The target was thioredoxin.

Target sequence: MSTDIKTKSFSEVIKGETPVLVDFYADWCAPCRMMPPILKELKQRMGDDLNIIKIDTEKNPDVAIRYQVRGIPNLILFKNGQVLWQQAGVVPAAQLESVIRQKLSEHE

Starting nanobody, numbered sequentially along the chain: QLQLVESGGGLVQAGGSMRLSCAASGSISNSLMGWHRQAPGKQRELVAAIFYGATAYDDSVKGRFTISRDNTKNTVYLQMNSLKVEDTAVYYCARYGLTYDDVAYWGQGTQVTVSS

In silico complex, binder last:
């Protein structure tokens, strides 16, 4: 059972054994508008193998600075508190699944 | 550089339908494409976007507008149904960057006027 991410700190969420993909966005960012349908499809493809959260960079500037978010949308894959992969820009769901599964296999 | 040419605009009565087309001078299959609109006295704003199999819509047009594309014709479409006077604007086709600060390419625009 996944934990309610809204009630936990970001630091706690990224430390879990289940990988977490984080979408850093802002409401004024036009390409960011493509990420919700992409992330919905990704979640359908990966199910419980991946947790997905979104971070508003306007409301969480300290987190964005800490993880060197340059350009949005920005996608960061965490597992056990460790950054496994980071990429700026919109990415299609099939490509996201492929890169995430590759990175997870490399960090077994 | 990529050229984008819109067509299909014009005058339509409220409640009516209209389809916009955007012909691209090159391949759009790997591109984030979409439509923006600019009403009189307002800034350009996103209407709809398409990237591979994913689509996104502004809340004001959800359920009324449908974006689609034909990659073999390098063409993007905007089907507009149940048109409202508030939809009156110049509609621009765009190839967006994948991040906010990347360069976007814009068409010349096509006027859509919805009369009551």
């Amino acid at each position: 059972m996944s934990t309610d991410i809204k009630t936990k700190s970001f630091s706690e969420v990224i430390k879990g054994e289940t990988p977490v993909l984080v979408d850093f966005y802002a409401d004024w960012c036009a390409p960011c508008r493509m990420m919700p349908p992409i992330l919905k499809e990704l979640k359908q493809r990966m199910g419980d193998d991946l947790n997905i959260i979104k971070i508003d960079t306007e409301k969480n500037p300290d987190v964005a600075i800490r993880y060197q978010v340059r350009g949005i949308p920005n996608l960061i894959l965490f597992k056990n508190g460790q950054v496994l992969w980071q990429q700026a820009g919109v990415v299609p769901a099939a490509q996201l699944e492929s890169v995430i599964r590759q990175k997870l296999s490399e960090h077994e | 550089q990529l050229q984008l040419v819109e067509s299909g605009g014009g005058l339509v009565q409220a409640g009516g339908s209209m389809r916009l087309s955007c012909a691209a001078s090159g391949s759009i299959s790997n591109s984030l494409m979409g439509w923006h609109r600019q009403a009189p006295g307002k800034q350009r704003e996103l209407v709809a976007a398409i990237f591979y199999g994913a689509t996104a819509y502004d809340d004001s047009v959800k359920g009324r507008f449908t974006i689609s594309r034909d990659n073999t014709k390098n063409t993007v479409y905007l089907q507009m149904n149940s048109l409202k006077v508030e939809d009156t604007a110049v509609y621009y086709c765009a190839r967006y960057g994948l991040t906010y600060d990347d360069v976007a390419y814009w068409g010349q625009g096509t006027q859509v006027t919805v009369s009551s």

All structures and binding outcomes here were computed, and none was measured.

## Trial 1: Ala54Gly

Binder Ala54, in CDR2, rested against Pro37 in a target helix. With glycine there, the design was expected to be a far weaker binder, and the starting sequence remained the baseline. The variant could not be placed reliably on the target. Losing the methyl group probably removed a useful nonpolar contact and may also have loosened the loop.

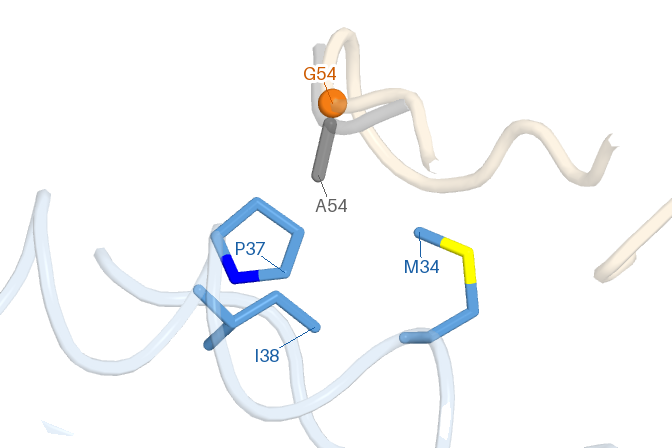
Ala54Gly overlaid on the earlier pose, with the old side chain in gray, the new residue in orange and target Met34, Pro37 and Ile38 in blue. In every panel, a dashed line is a polar contact in that particular model; a bond that most other predictions lack is treated as absent in the text.

## Trial 2: Thr99Pro

Proline replaced CDR3 Thr99, which contacted target Ile72 and Ala88. The edit was predicted to be strongly deleterious and was dropped. No dependable bound structure emerged. In the baseline, the flanking binder residues Leu98 and Tyr100 made backbone hydrogen bonds to target Val90 and Ile72, an arrangement that proline's rigid ring may have disrupted.

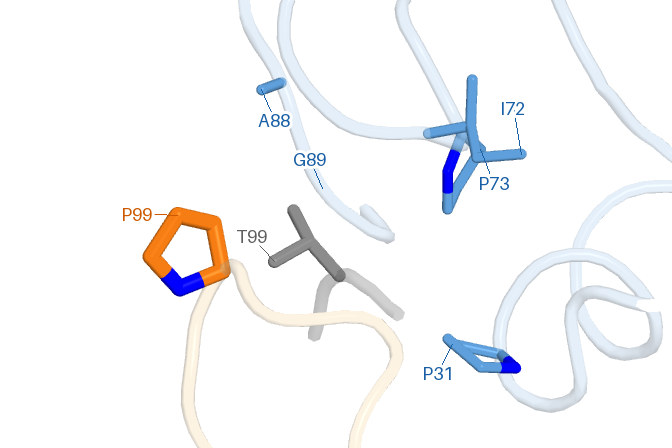
Thr99Pro overlaid on the earlier pose, near target Ile72, Pro73 and Ala88.

## Trial 3: Ala56Ile

CDR2 Ala56 only grazed Arg33, Met34 and Pro37 on the target helix. Isoleucine gave a better predicted binder, which became the baseline. The larger side chain settled against those same residues, plausibly burying more nonpolar surface. Nearby, binder Phe51 gained contact with target Met34 and Ile38, while binder Ala49 drew away from Met34.

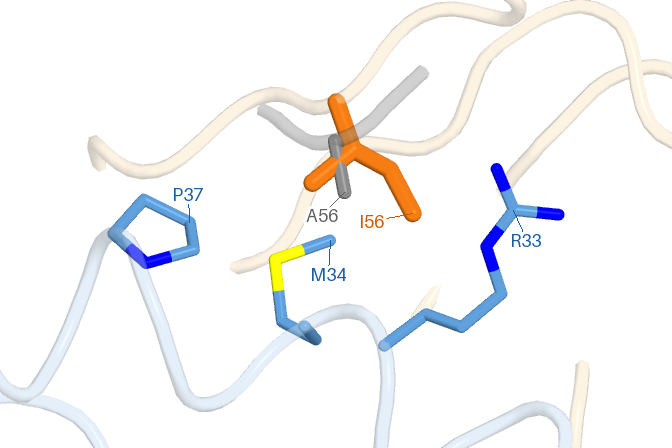
Ala56Ile beside target Arg33, Met34 and Pro37.

## Trial 4: Thr99Val

Binder Thr99, lying against target Ile72 and Ala88, was changed to valine, swapping a hydroxyl for a methyl. This was predicted to be neutral, so threonine stayed. Valine touched target Gly71 and Ala88, and binder Leu98 gained packing against target Val90. The similar shape appeared to serve as well without the hydroxyl.

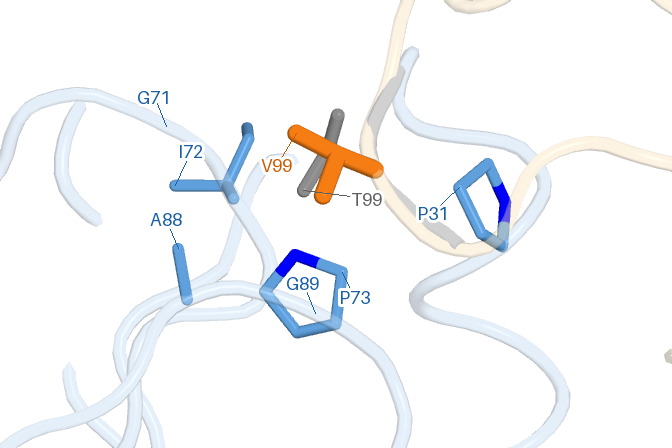
Thr99Val with target Gly71, Ile72 and Ala88.

## Trial 5: Tyr52Val

CDR2 Tyr52 lay against target Pro92 and hydrogen-bonded to target Gln95. The valine variant was a much poorer predicted binder and was set aside. Valine still reached Pro92, but the hydrogen bond was gone. Aromatic rings stack well on proline, and a short, branched side chain was probably a poor substitute.

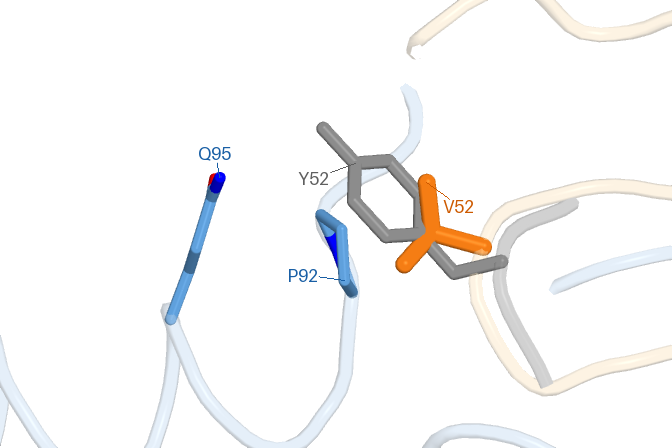
Tyr52Val next to target Pro92 and Gln95.

## Trial 6: Tyr100Gly

This edit removed the side chain of CDR3 Tyr100, which contacted target Trp28, Cys29 and Ile72 and shared a backbone hydrogen bond with Ile72. It was predicted to be beneficial and was carried forward. Glycine kept only the backbone bond, so the contacts did not explain the gain. Perhaps the smaller, more flexible residue let that bond form with less strain.

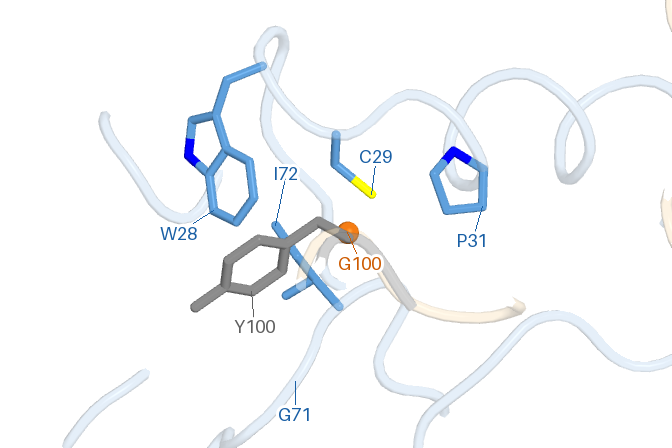
Tyr100Gly with target Trp28, Cys29 and Ile72.

## Trial 7: Ala54Trp

Tryptophan took the place of binder Ala54, whose contact was with target Pro37. The resulting design was expected to be a stronger binder and became the baseline. Trp54 spanned target Pro37, Ile38, Glu41, Pro92 and Ala93 and hydrogen-bonded to Glu41. Elsewhere, binder Tyr96 came against target Ala30. The broad indole ring likely helped by bridging the helix and the surface around Pro92, consistent with the poor prediction for glycine here.

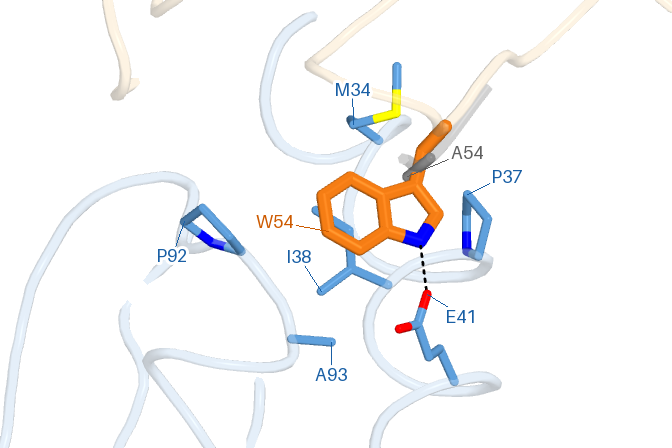
Ala54Trp among target Pro37, Ile38, Glu41, Pro92 and Ala93.

## Trial 8: Asp58Glu

CDR2 Asp58, in marginal contact with target Arg33, was lengthened to glutamate. Predicted binding was essentially unchanged, and the baseline stood. Glutamate reached far enough to form a salt bridge with Arg33, but the cost of shedding water and ordering flexible side chains may have offset the attraction.

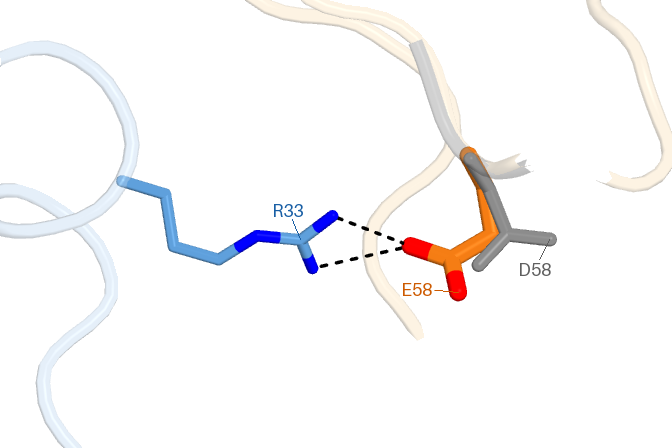
Asp58Glu beside target Arg33.

## Trial 9: Tyr96Leu

CDR3 Tyr96 sat against target Ala30. Exchanging it for leucine produced a better predicted binder, and the edit was kept. Leu96 only brushed Ala30, so added contact could not account for the result. Leucine may have fitted the base of CDR3 more comfortably.

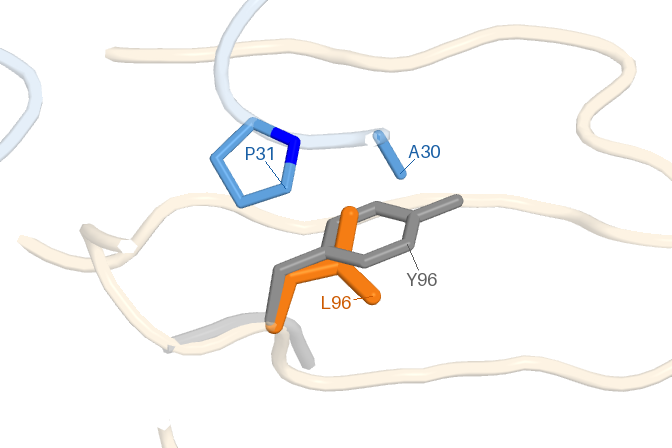
Tyr96Leu near target Ala30 and Pro31.

## Trial 10: Asp58Tyr

Binder Asp58, still just within reach of target Arg33, was changed to tyrosine. The edit was predicted to be neutral and was not adopted. Tyrosine made equally little contact with Arg33. Since neither a salt bridge nor removal of the charge had mattered, this position seemed to contribute little.

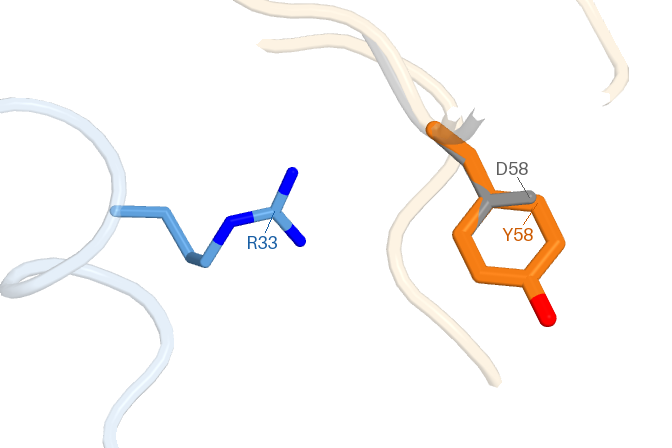
Asp58Tyr beside target Arg33.

## Trial 11: Ala49Met

Methionine replaced CDR2 Ala49, which lightly touched target Met34. The variant was expected to bind about as well as the baseline, so alanine remained. Met49 reached target Ala30, Arg33 and Met34, but the cost of holding a long, flexible side chain in place may have cancelled the extra packing.

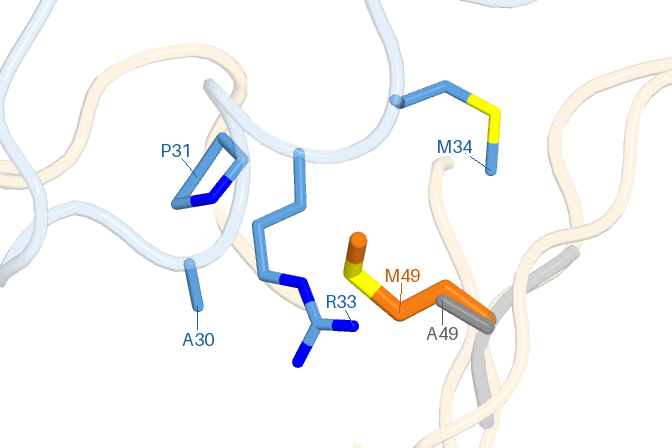
Ala49Met with target Ala30, Arg33 and Met34.

## Trial 12: Ile56Gln

Binder Ile56 covered target Arg33, Met34 and Pro37. Glutamine at this position was predicted to be deleterious, and isoleucine was retained. Gln56 lay against Arg33 and hydrogen-bonded to its backbone, but lost Met34 and Pro37. A polar amide probably suited this largely nonpolar patch less well, even with the new bond.

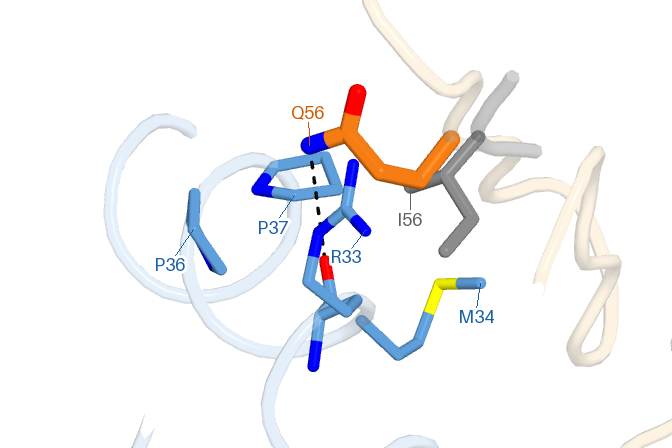
Ile56Gln alongside target Arg33, Met34 and Pro37.

## Trial 13: Thr99Val

Valine was tried again at binder Thr99, which in the current baseline contacted target Gly71, Ile72 and Ala88. The variant was neither a better nor a poorer predicted binder, and threonine stayed. Valine kept Gly71 and Ala88 but lost Ile72, while binder Leu98 and Asp101 gained packing against target Val90 and Trp28, respectively. Compact shape again seemed to matter more than polarity.

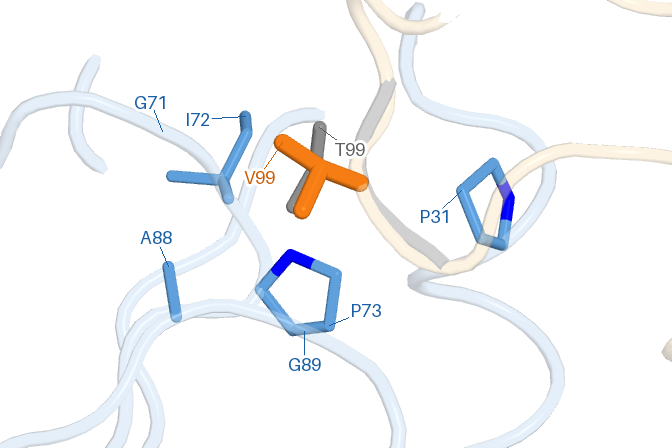
Thr99Val near target Gly71, Ile72 and Ala88.

## Trial 14: Tyr52Ile

The edit put isoleucine in place of binder Tyr52, which rested on target Pro92. This design was expected to be a weaker binder and was discarded. Like valine, isoleucine preserved contact with Pro92. This baseline lacked the hydrogen bond to target Gln95, so the loss pointed to the flat ring itself as the likely asset.

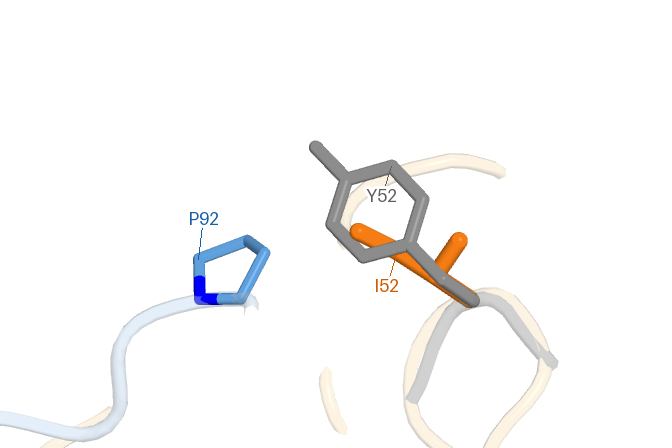
Tyr52Ile next to target Pro92.

## Trial 15: Thr99Trp

Binder Thr99, set among target Gly71, Ile72 and Ala88, was enlarged to tryptophan. A poorer predicted binder resulted, leaving the baseline as it was. Trp99 touched target Gly71 and Gly89 but no longer Ile72 or Ala88. The indole was probably too large for a space that accepted threonine or valine.

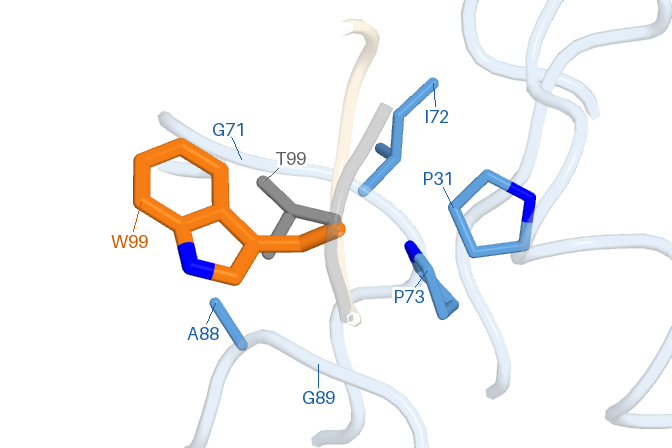
Thr99Trp with target Gly71, Ile72, Ala88 and Gly89.

## Trial 16: Ile56Tyr

Tyrosine replaced binder Ile56, which lay across target Arg33, Met34 and Pro37. The change was predicted to be neutral and was not kept. Tyr56 retained only Arg33, while binder Leu46 gained target Ala30 and binder Thr99 lost target Ile72. Glutamine had given up the same helix contacts and fared worse, so those contacts alone did not explain the outcomes. Tyrosine's larger nonpolar surface may have compensated.

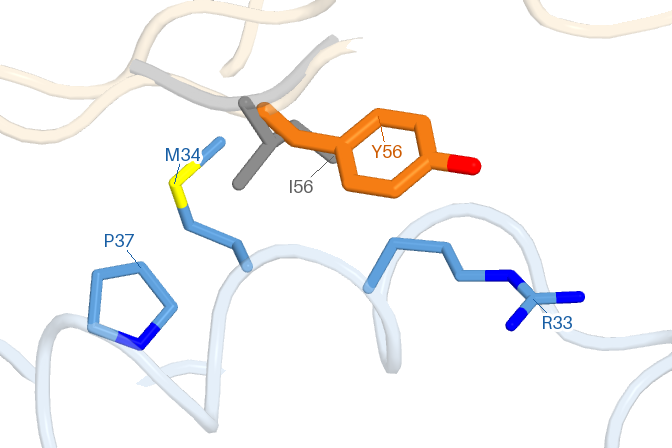
Ile56Tyr alongside target Arg33, Met34 and Pro37.

## Trial 17: Leu32Lys

CDR1 Leu32, nestled against target Pro31 and Met34, was changed to lysine. The variant was expected to be a much weaker binder, so leucine was retained. Its placement on the target was too uncertain to assign contacts. Burying a charge against this nonpolar surface was the likely problem.

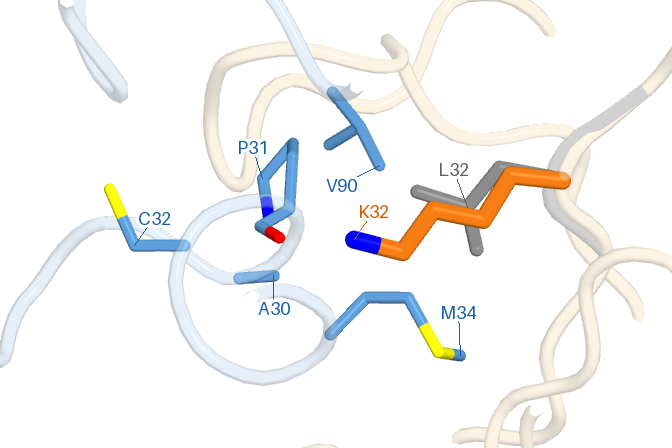
Leu32Lys overlaid on the earlier pose, near target Pro31, Met34 and Val90.

## Trial 18: Asp101Tyr

CDR3 Asp101 skimmed target Trp28 and Gly71. Substituting tyrosine made no clear difference to predicted binding, and aspartate stayed. The ring made fuller contact with both residues, but binder Thr99 lost target Ile72, so the gain and loss may have balanced.

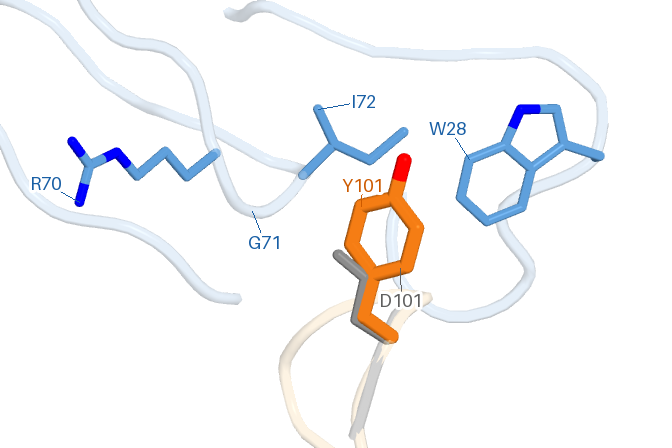
Asp101Tyr with target Trp28, Gly71 and Ile72.

## Final design

The best design was the baseline set in trial 9, carrying Ala54Trp, Ala56Ile, Tyr96Leu and Tyr100Gly. It was expected to be a far stronger binder than the starting nanobody, and its interface was modelled with confidence.

Final sequence: QLQLVESGGGLVQAGGSMRLSCAASGSISNSLMGWHRQAPGKQRELVAAIFYGWTIYDDSVKGRFTISRDNTKNTVYLQMNSLKVEDTAVYYCARLGLTGDDVAYWGQGTQVTVSS

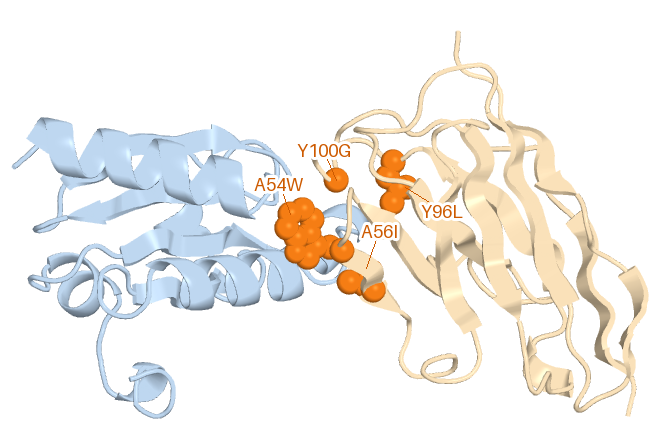
The final complex, with the target in pale blue, the binder in pale orange and side chains that differ from the start as orange spheres.

## What the predictions favored

The predictions favored nonpolar coverage of the target helix from Pro31 to Ile38 and of the neighboring surface around Pro92. On the binder, this meant leucine at 32 against target Pro31 and Met34, an aromatic ring at 52 against target Pro92, and tryptophan at 54 bridging both regions and hydrogen-bonding to target Glu41. Binder position 56 did best with a sizeable, largely nonpolar side chain, either isoleucine or tyrosine. Binder Phe51 and framework Leu46 also lay in the interface but were never varied.

In CDR3, the favored arrangement kept backbone hydrogen bonds from binder Leu98 and Gly100 to target Val90 and Ile72, with a compact threonine or valine at 99. Glycine at 100 and leucine at 96 were each preferred to tyrosine despite making less contact.

The binder edits to avoid, by these predictions, were lysine at 32, branched aliphatic residues at 52, glycine at 54, glutamine at 56, and proline or tryptophan at 99. Extra packing at 49 or 101 and a salt bridge from 58 brought no predicted gain, so a new contact did not by itself make a better design.